Q: The target is the molybdopterin synthase sulfur carrier subunit from Thalassotalea: MAETITIKFFASLREQLDCQDLTLELTQEMKSVQDVKLAIVKRHPNWADALEQSKLLSAVNHNMVSSDHAIAPNDEIAFFPPVTGG

The starting minibinder is: GPSFRSLVIPRPALERDTDEALAPYGEGARLYRLLVKHPKVRAAIEEFLREARRLGDEDAAMGIDVSNDRQTYTLILPYKLVTVTRAEVEAAAQ

Folding the sequences together gives this model.
Amino acid sequence: MAETITIKFFASLREQLDCQDLTLELTQEMKSVQDVKLAIVKRHPNWADALEQSKLLSAVNHNMVSSDHAIAPNDEIAFFPPVTGG
Amino acid sequence: GPSFRSLVIPRPALERDTDEALAPYGEGARLYRLLVKHPKVRAAIEEFLREARRLGDEDAAMGIDVSNDRQTYTLILPYKLVTVTRAEVEAAAQ
């Protein structure tokens, strides 16, 4: 019935949201990583500041992508802040 | 446990790869020493170091994320994520 995608949060983002992962039904509005991010914010408005930060990175199926990257059923989409040496 | 920032190891420490160079990174260093025994992890770290040097990425670093149930580890590298299970890591260490 419903095609889904899996969302994972890593690093300080996982701690900030107190959420490691969630599953979303894939909708016609979810064509890109950015659309997925917006859908998450709609469901969790209190996460907006964390998810809309300009430096947030994303990966699809373990590969770094831009926010305009297309989404397919069963994709695993990860969000995390940049990791840099101190 | 320590904050995520204490689980970040910069490229110079990973390249030197000595107890002295890694000591400042505490739990991150301990996890690195454990995880690098896994061939997939070792290969990914070697590739990361090669690419960071080639690109002149002076701020390059590796992150290590531990899942809430502590059964998976994810290496956060500039261009990809590498996930391994605790069971895989323990098997590789034998």
């Amino acid at each position: 019935m419903a095609e889904t995608i899996t969302i994972k949060f890593f690093a300080s983002l996982r701690e900030q949201l107190d959420c490691q992962d969630l599953t979303l039904e894939l909708t016609q509005e979810m064509k890109s990583v950015q659309d997925v991010k917006l859908a998450i914010v709609k469901r969790h408005p209190n996460w907006a500041d964390a998810l809309e930060q300009s430096k947030l990175l994303s990966a699809v199926n373990h590969n770094m992508v831009s926010s305009d990257h297309a989404i397919a059923p069963n994709d695993e989409i990860a969000f995390f802040p940049p990791v840099t040496g101190g | 446990g320590p904050s995520f920032r204490s689980l970040v190891i910069p490229r110079p420490a990973l390249e030197r790869d000595t107890d002295e160079a890694l000591a400042p990174y505490g739990e991150g260093a301990r996890l690195y020493r454990l995880l690098v025994k896994h061939p997939k992890v070792r290969a990914a770290i070697e590739e990361f170091l090669r690419e960071a040097r080639r690109l002149g990425d002076e701020d390059a670093a590796m992150g290590i994320d531990v899942s809430n149930d502590r059964q998976t580890y994810t290496l956060i590298l500039p261009y990809k994520l590498v996930t391994v299970t605790r069971a895989e890591v323990e098997a590789a260490a034998q």

A: All structures and binding changes here are computed predictions, not measurements.

Q: The binder's Phe4, in a loop, rests against the target's Ala11 and Val83. Should tryptophan in place of Phe4 be avoided?

A: Not necessarily; it is predicted to be neutral, and the starting design remains the parent sequence, the best so far. Trp4 only grazes the target's Arg14 and Glu15, while the binder's Asn68 gains a hydrogen bond to Arg14. The original packing may contribute little.

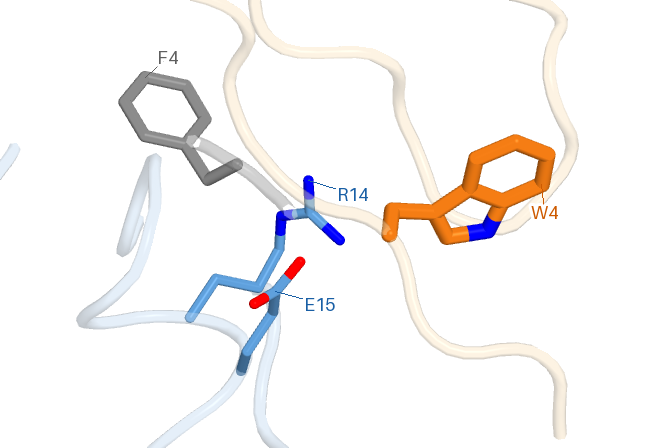
Tryptophan in place of Phe4 near the target's Arg14 and Glu15, with the old binder laid onto the new pose (old side chain gray, new one orange, target residues blue). Here and below, any dashes link polar atoms that lie close in one sampled model; a bond that most other predictions lack is treated as absent in the text.

Q: The binder's loop residue Tyr79 shares a backbone hydrogen bond with the target's Met64. Does tryptophan in its place improve, impair or maintain binding?

A: It likely maintains predicted binding, so the parent sequence stands. Trp79 loses that bond and just brushes the target's Asn63 and Met64. The binder's Asn68 again bonds to the target's Arg14, perhaps offsetting the loss.

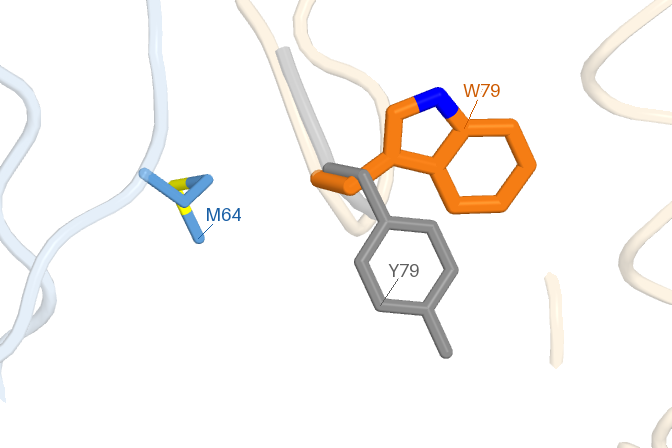
Tryptophan in place of Tyr79, beside the target's Met64.

Q: Asp65, on the binder's second strand, lies against the target's Phe10, hydrogen-bonds to the Ala11 backbone and forms a salt bridge with Arg14. Is methionine in its place a gain-of-affinity substitution?

A: No, predicted affinity falls sharply, and Asp65 stays. No reliable bound arrangement emerges. Uncharged methionine presumably cannot replace the carboxylate's polar interactions.

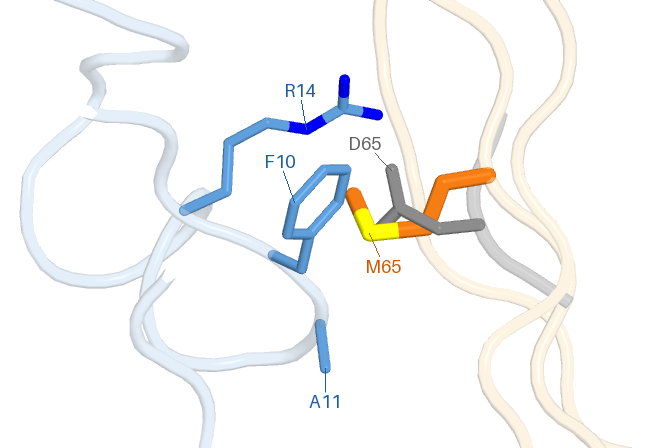
Methionine in place of Asp65, with the target's Phe10, Ala11 and Arg14.

Q: Is binding worse or better with tyrosine in place of that same Asp65?

A: Worse, by prediction, so it is dropped. Tyr65 sits against the target's Phe10 and Ala11, and the binder's Ile76 also reaches Phe10. However, the aspartate's hydrogen bond and salt bridge are gone, as is the bond from the binder's Tyr79 to the target's Met64. Extra packing seems a poor trade for them.

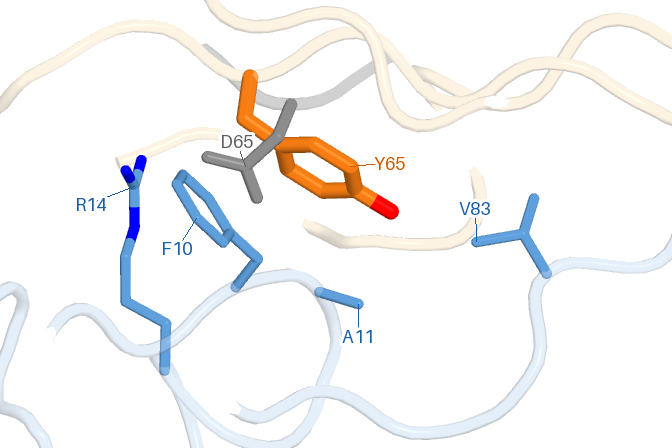
Tyrosine in place of Asp65, with the target's Phe10, Ala11, Arg14 and Val83.

Q: In the binder's loops, Phe4 contacts the target's Ala11 and Val83, Asp59 shares a backbone bond with the target's Gly85, and Ala60 skims that glycine. Does the binder stick better with isoleucine in place of Phe4, asparagine in place of Asp59 and phenylalanine in place of Ala60?

A: No, modelled binding worsens, and none is kept. Ile4 scarcely reaches the target's Glu15, Asn59 preserves the backbone bond, and Phe60 finds no lasting partner. The binder's Pro10 settles against the target's Gly85. No single substitution can be blamed.

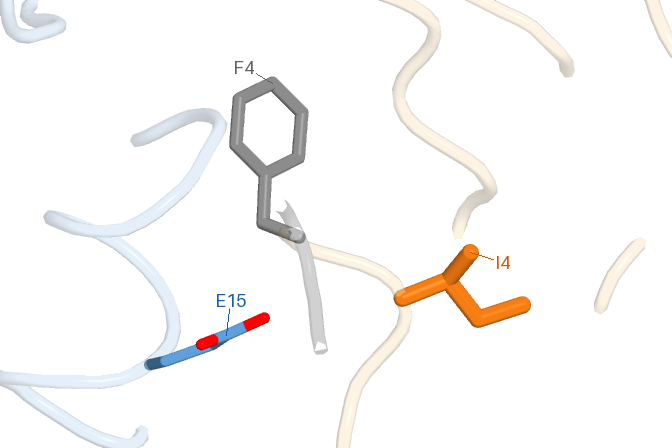
Isoleucine in place of Phe4 near the target's Glu15, with the old binder laid onto the new pose.

Q: Back at the binder's Tyr79, with its backbone bond to the target's Met64, should lysine in its place be avoided?

A: No, it boosts predicted binding, and Lys79 joins the parent sequence. The backbone bond survives, and the binder's Asn68 bonds to the target's Arg14, although that also happens in the neutral steps. A flexible, charged side chain may suit this loop better than a ring, but the contacts do not settle why.

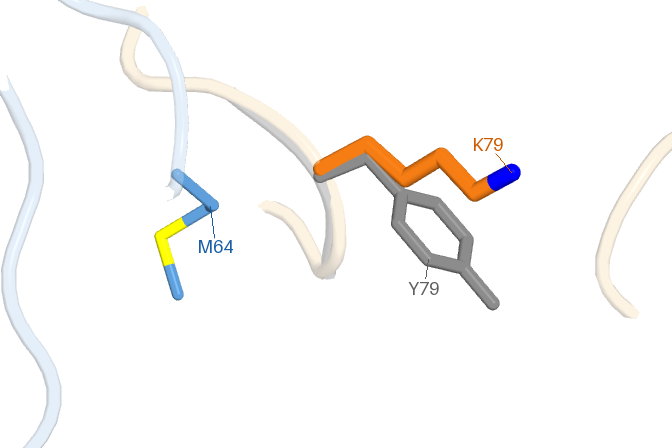
Lysine in place of Tyr79, beside the target's Met64.

Q: Ala61, on the binder's second strand, nestles against the target's Thr84. Would glutamine in its place improve, impair or maintain binding?

A: It is expected to impair binding, so Ala61 stays. Gln61 only skims the target's Val83, Thr84 and Gly85. The binder's Ser6 gains contact with the target's Ala11, but its Phe4 leaves Val83 and its Asp59 loses the Gly85 bond. The longer side chain may disturb how the target's tail lies.

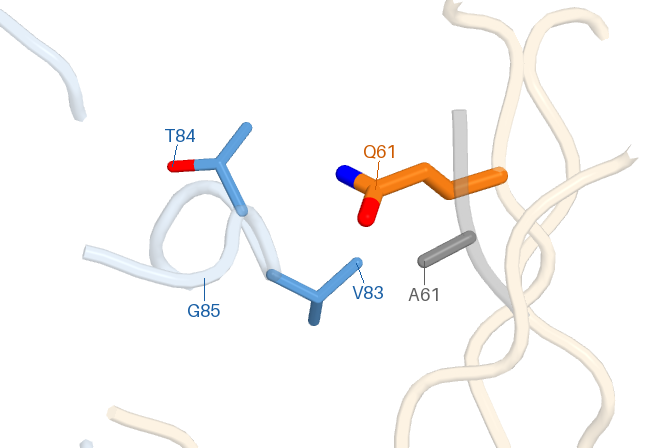
Glutamine in place of Ala61, with the target's Val83, Thr84 and Gly85.

Q: On the binder's first strand, Val8 leans on the target's Val83 and Pro10 grazes Gly85; Pro12, in the binder's first helix, has no stable contact. Is there an affinity gain from alanine in place of Val8, aspartate in place of Pro10 and alanine in place of Pro12?

A: Yes, computed affinity improves, and all three carry forward. Ala8 lightly touches the target's Val83, Thr84 and Gly85, Asp10 brushes Gly85, and Ala12 remains out of contact. The binder's Phe4 loses its packing and its Asp59 loses the backbone bond. Meanwhile, the binder's Ser6 meets the target's Ala11, and its Arg5 approaches the target's Arg14 despite their like charges. The binder may be seated differently, but the credit belongs to the group.

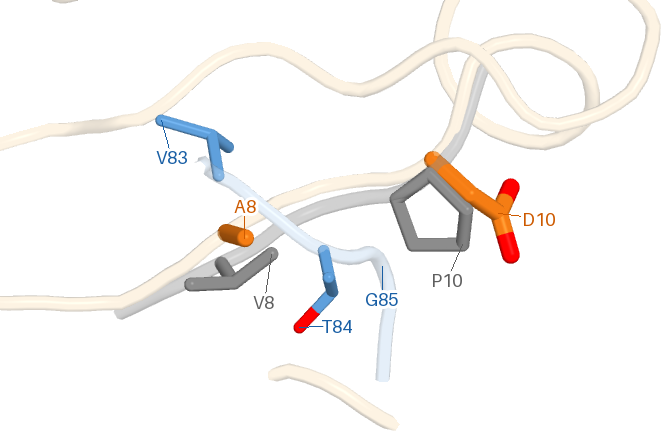
Alanine in place of Val8 and aspartate in place of Pro10, with the target's Val83, Thr84 and Gly85.

Q: Thr83, on the binder's fourth strand, makes glancing contact with the target's His62. Is binding worse or better with serine in its place?

A: Better, in the prediction, and Ser83 enters the parent sequence. It touches His62 just as lightly. Serine keeps the hydroxyl and sheds a methyl group, but no contact change explains the gain.

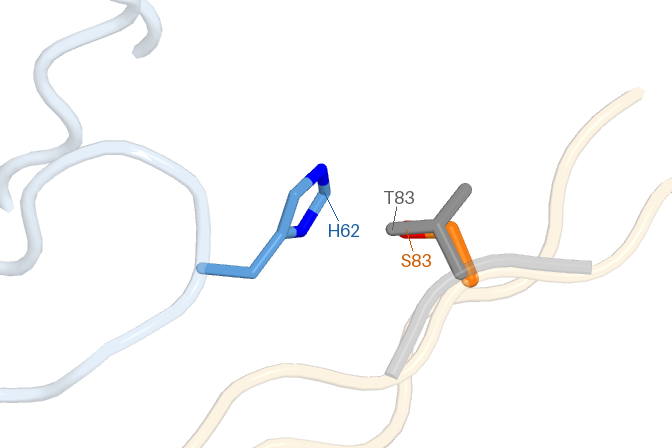
Serine in place of Thr83, beside the target's His62.

Q: The binder's loop residue Arg5 now lies against the target's Arg14 and bonds to it through the backbone. Its Asp65 holds the target's Phe10, Ala11 and Arg14, and its Lys80, on the fourth strand, skims His62, Asn63 and Met64. Does it stick better with histidine in place of Arg5, leucine in place of Asp65 and phenylalanine in place of Lys80?

A: No, predicted binding is far worse, with no dependable pose, and the set is discarded. Losing Asp65 is a plausible cause given the earlier steps, though this one does not isolate it.

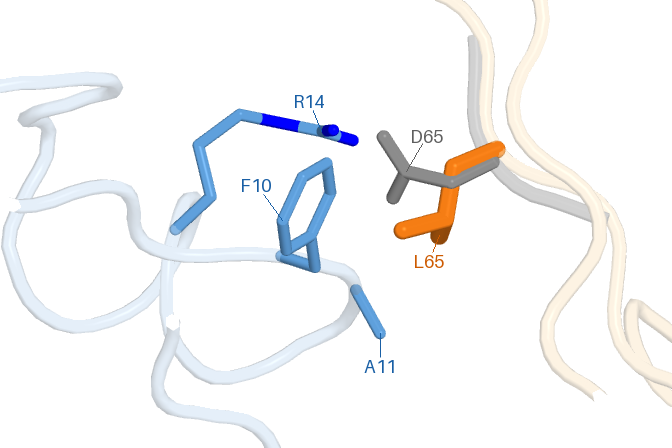
Leucine in place of Asp65 near the target's Phe10, Ala11 and Arg14, with the variant laid onto the earlier design's pose.

Q: The binder's Phe4 now has no consistent contact with the target. Should tyrosine in its place be avoided?

A: Yes, modelled binding drops, so Phe4 stays. Tyr4 finds no steady partner either, and the binder's Asn68 bonds to the target's Arg14. These contacts leave the loss unexplained.

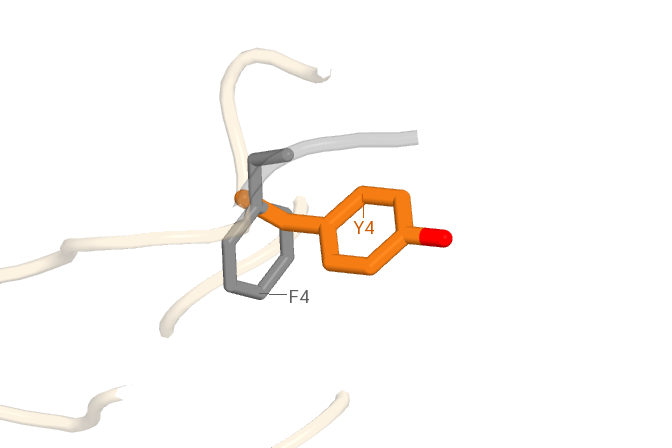
Tyrosine in place of Phe4, with no target residue close enough to draw.

Q: The binder's Arg70 sits in a loop without lasting target contact. Does glycine in its place improve, impair or maintain binding?

A: It likely impairs predicted binding and is not kept. Gly70 also makes no firm contact. The target's Arg14 gains a bond from the binder's Asn68 and is no longer close to the charge of the binder's Arg5. Both changes sound helpful, so the cost may lie in glycine loosening the loop.

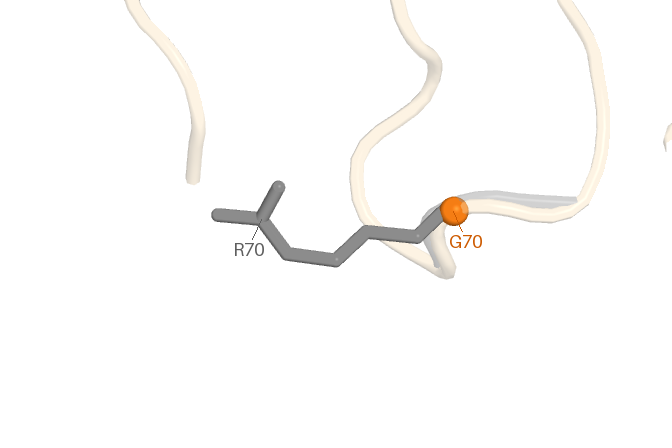
Glycine in place of Arg70, with no target residue near enough to show.

Q: Leu81, on the binder's fourth strand, fits among the target's Phe10, Ala59, His62 and Phe80, and shares a backbone bond with His62. Is arginine in its place a gain-of-affinity substitution?

A: No, it greatly reduces computed affinity, and Leu81 stays. The binder can no longer be placed with confidence. A long, charged side chain probably cannot be buried in this largely nonpolar patch.

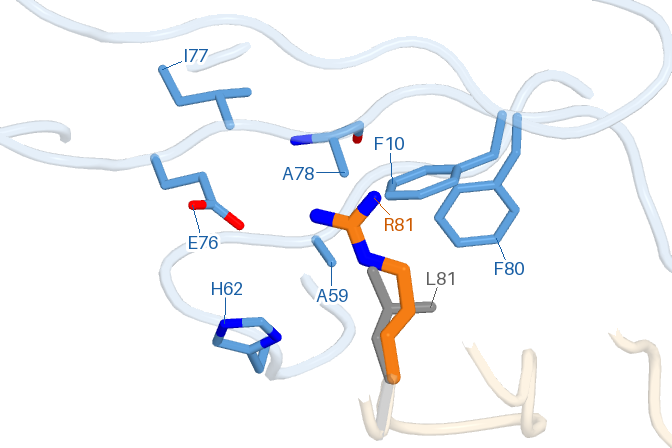
Arginine in place of Leu81, laid onto the earlier design's pose, with the target's Phe10, Ala59, His62, Glu76, Ile77, Ala78 and Phe80.

Q: Ser6, on the binder's first strand, rests on the target's Ala11. Is binding worse or better with alanine in its place?

A: Much worse, by prediction, so Ser6 is retained. Ala6 has no stable hold on the target, although the binder's Asn68 bonds to the target's Arg14. Only a hydroxyl is removed, which suggests that it helps position this stretch of the binder.

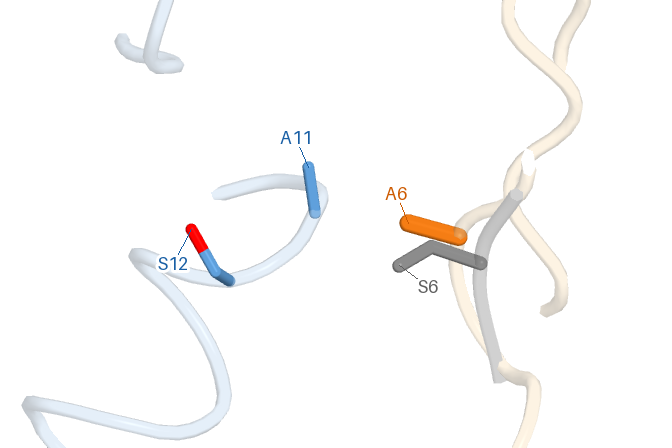
Alanine in place of Ser6, with the target's Ala11 and Ser12.

Q: The binder's Phe4 and first-strand Leu7 lack steady target contacts, while its Ser83 grazes the target's His62. Does it stick better with tyrosine in place of Phe4, phenylalanine in place of Leu7 and threonine in place of Ser83?

A: No, expected binding stays roughly where it was, and the parent sequence is unchanged. Tyr4 and Phe7 remain unengaged, and Thr83 still grazes His62. Since Tyr4 and Thr83 each fare worse separately, Phe7 might compensate, but it is not tried alone.

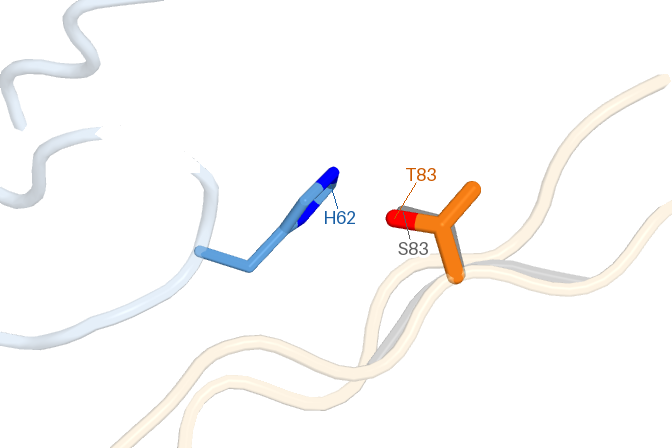
Threonine in place of Ser83, beside the target's His62.

Q: Gly63, on the binder's second strand, just reaches the target's Val83. Should alanine in place of Gly63 be avoided when combined with tyrosine in place of the unengaged Phe4 and threonine in place of Ser83, near the target's His62?

A: Yes, predicted binding drops steeply, and all three are set aside. Yet Ala63 presses on the target's Val83, Tyr4 meets its Ala11, Ser12 and Glu15, and Thr83 still brushes His62. The binder's Asn68 also bonds to the target's Arg14. Alanine's methyl group may crowd the target's tail, though its effect cannot be separated from the others.

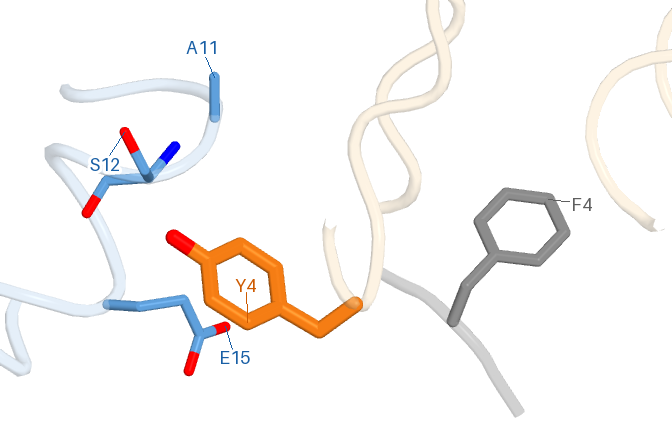
Tyrosine in place of Phe4, with the target's Ala11, Ser12 and Glu15.

Q: Like Phe4, Leu49 and Leu55 in the binder's fourth helix have no regular target contact. Is there an affinity gain from tyrosine in place of Phe4, isoleucine in place of Leu49 and arginine in place of Leu55?

A: No, modelled affinity declines, and the parent sequence stands. Tyr4 faintly touches the target's Arg14 and Glu15, both helix positions remain out of contact, and the charge of the binder's Arg5 is no longer near Arg14. Tyr4 is unfavorable alone, so the helix substitutions' share is unclear.

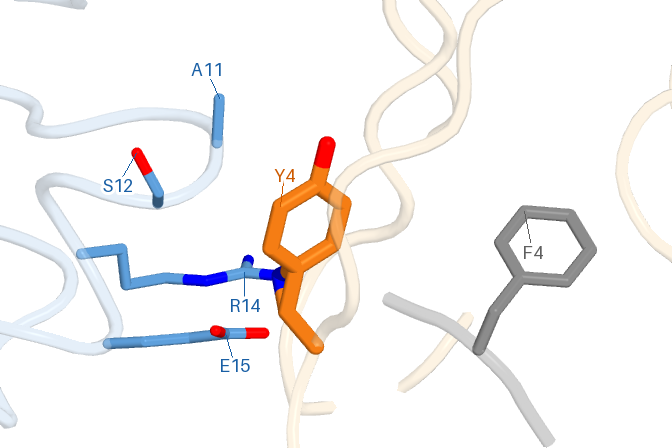
Tyrosine in place of Phe4 near the target's Ala11, Ser12, Arg14 and Glu15, with the old binder laid onto the new pose.

Q: Which design comes out best overall?

A: The one carrying Ala8, Asp10, Ala12, Lys79 and Ser83. It is predicted to bind far better than the start, with a confidently modelled interface: GPSFRSLAIDRAALERDTDEALAPYGEGARLYRLLVKHPKVRAAIEEFLREARRLGDEDAAMGIDVSNDRQTYTLILPKKLVSVTRAEVEAAAQ

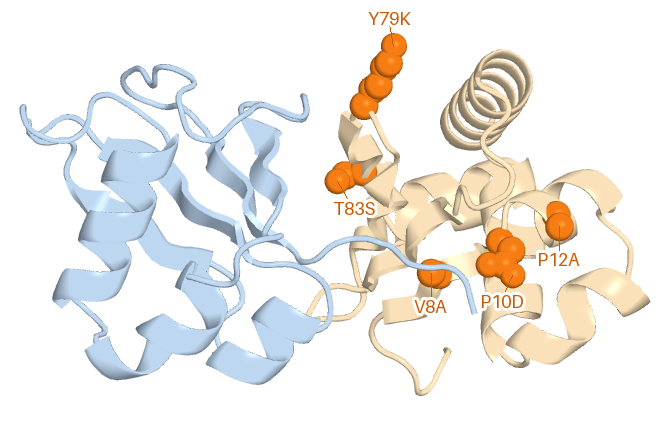
The final complex, with the target pale blue, the binder pale orange and side chains that differ from the start as orange spheres.

Q: What does this target want from a binder?

A: The predictions favor two anchors: aspartate at binder position 65, pairing with the target's Arg14 and Ala11 backbone, and nonpolar leucine at 81, against the target's Phe10, Ala59, His62 and Phe80. They also strongly favor serine over alanine at position 6, beside the target's Ala11.

Around these, the binder's Thr74 covers the target's Phe10, its Ile76 covers Phe80 and Val83, and its Asp10 rests on Gly85. Backbone hydrogen bonds link the binder's Arg5 and Val66 to the target's Arg14, its Asn68 to Gln20, its Lys79 to Met64 and its Leu81 to His62.

At the binder's edges, the predictions prefer lysine at 79, serine at 83, and Ala8, Asp10 and Ala12 as a set. They disfavor trading Asp65 for a hydrophobic or aromatic residue, as well as arginine at 81, glutamine at 61, glycine at 70 and tyrosine alone at 4. Added contacts by themselves are no sign of better predicted binding.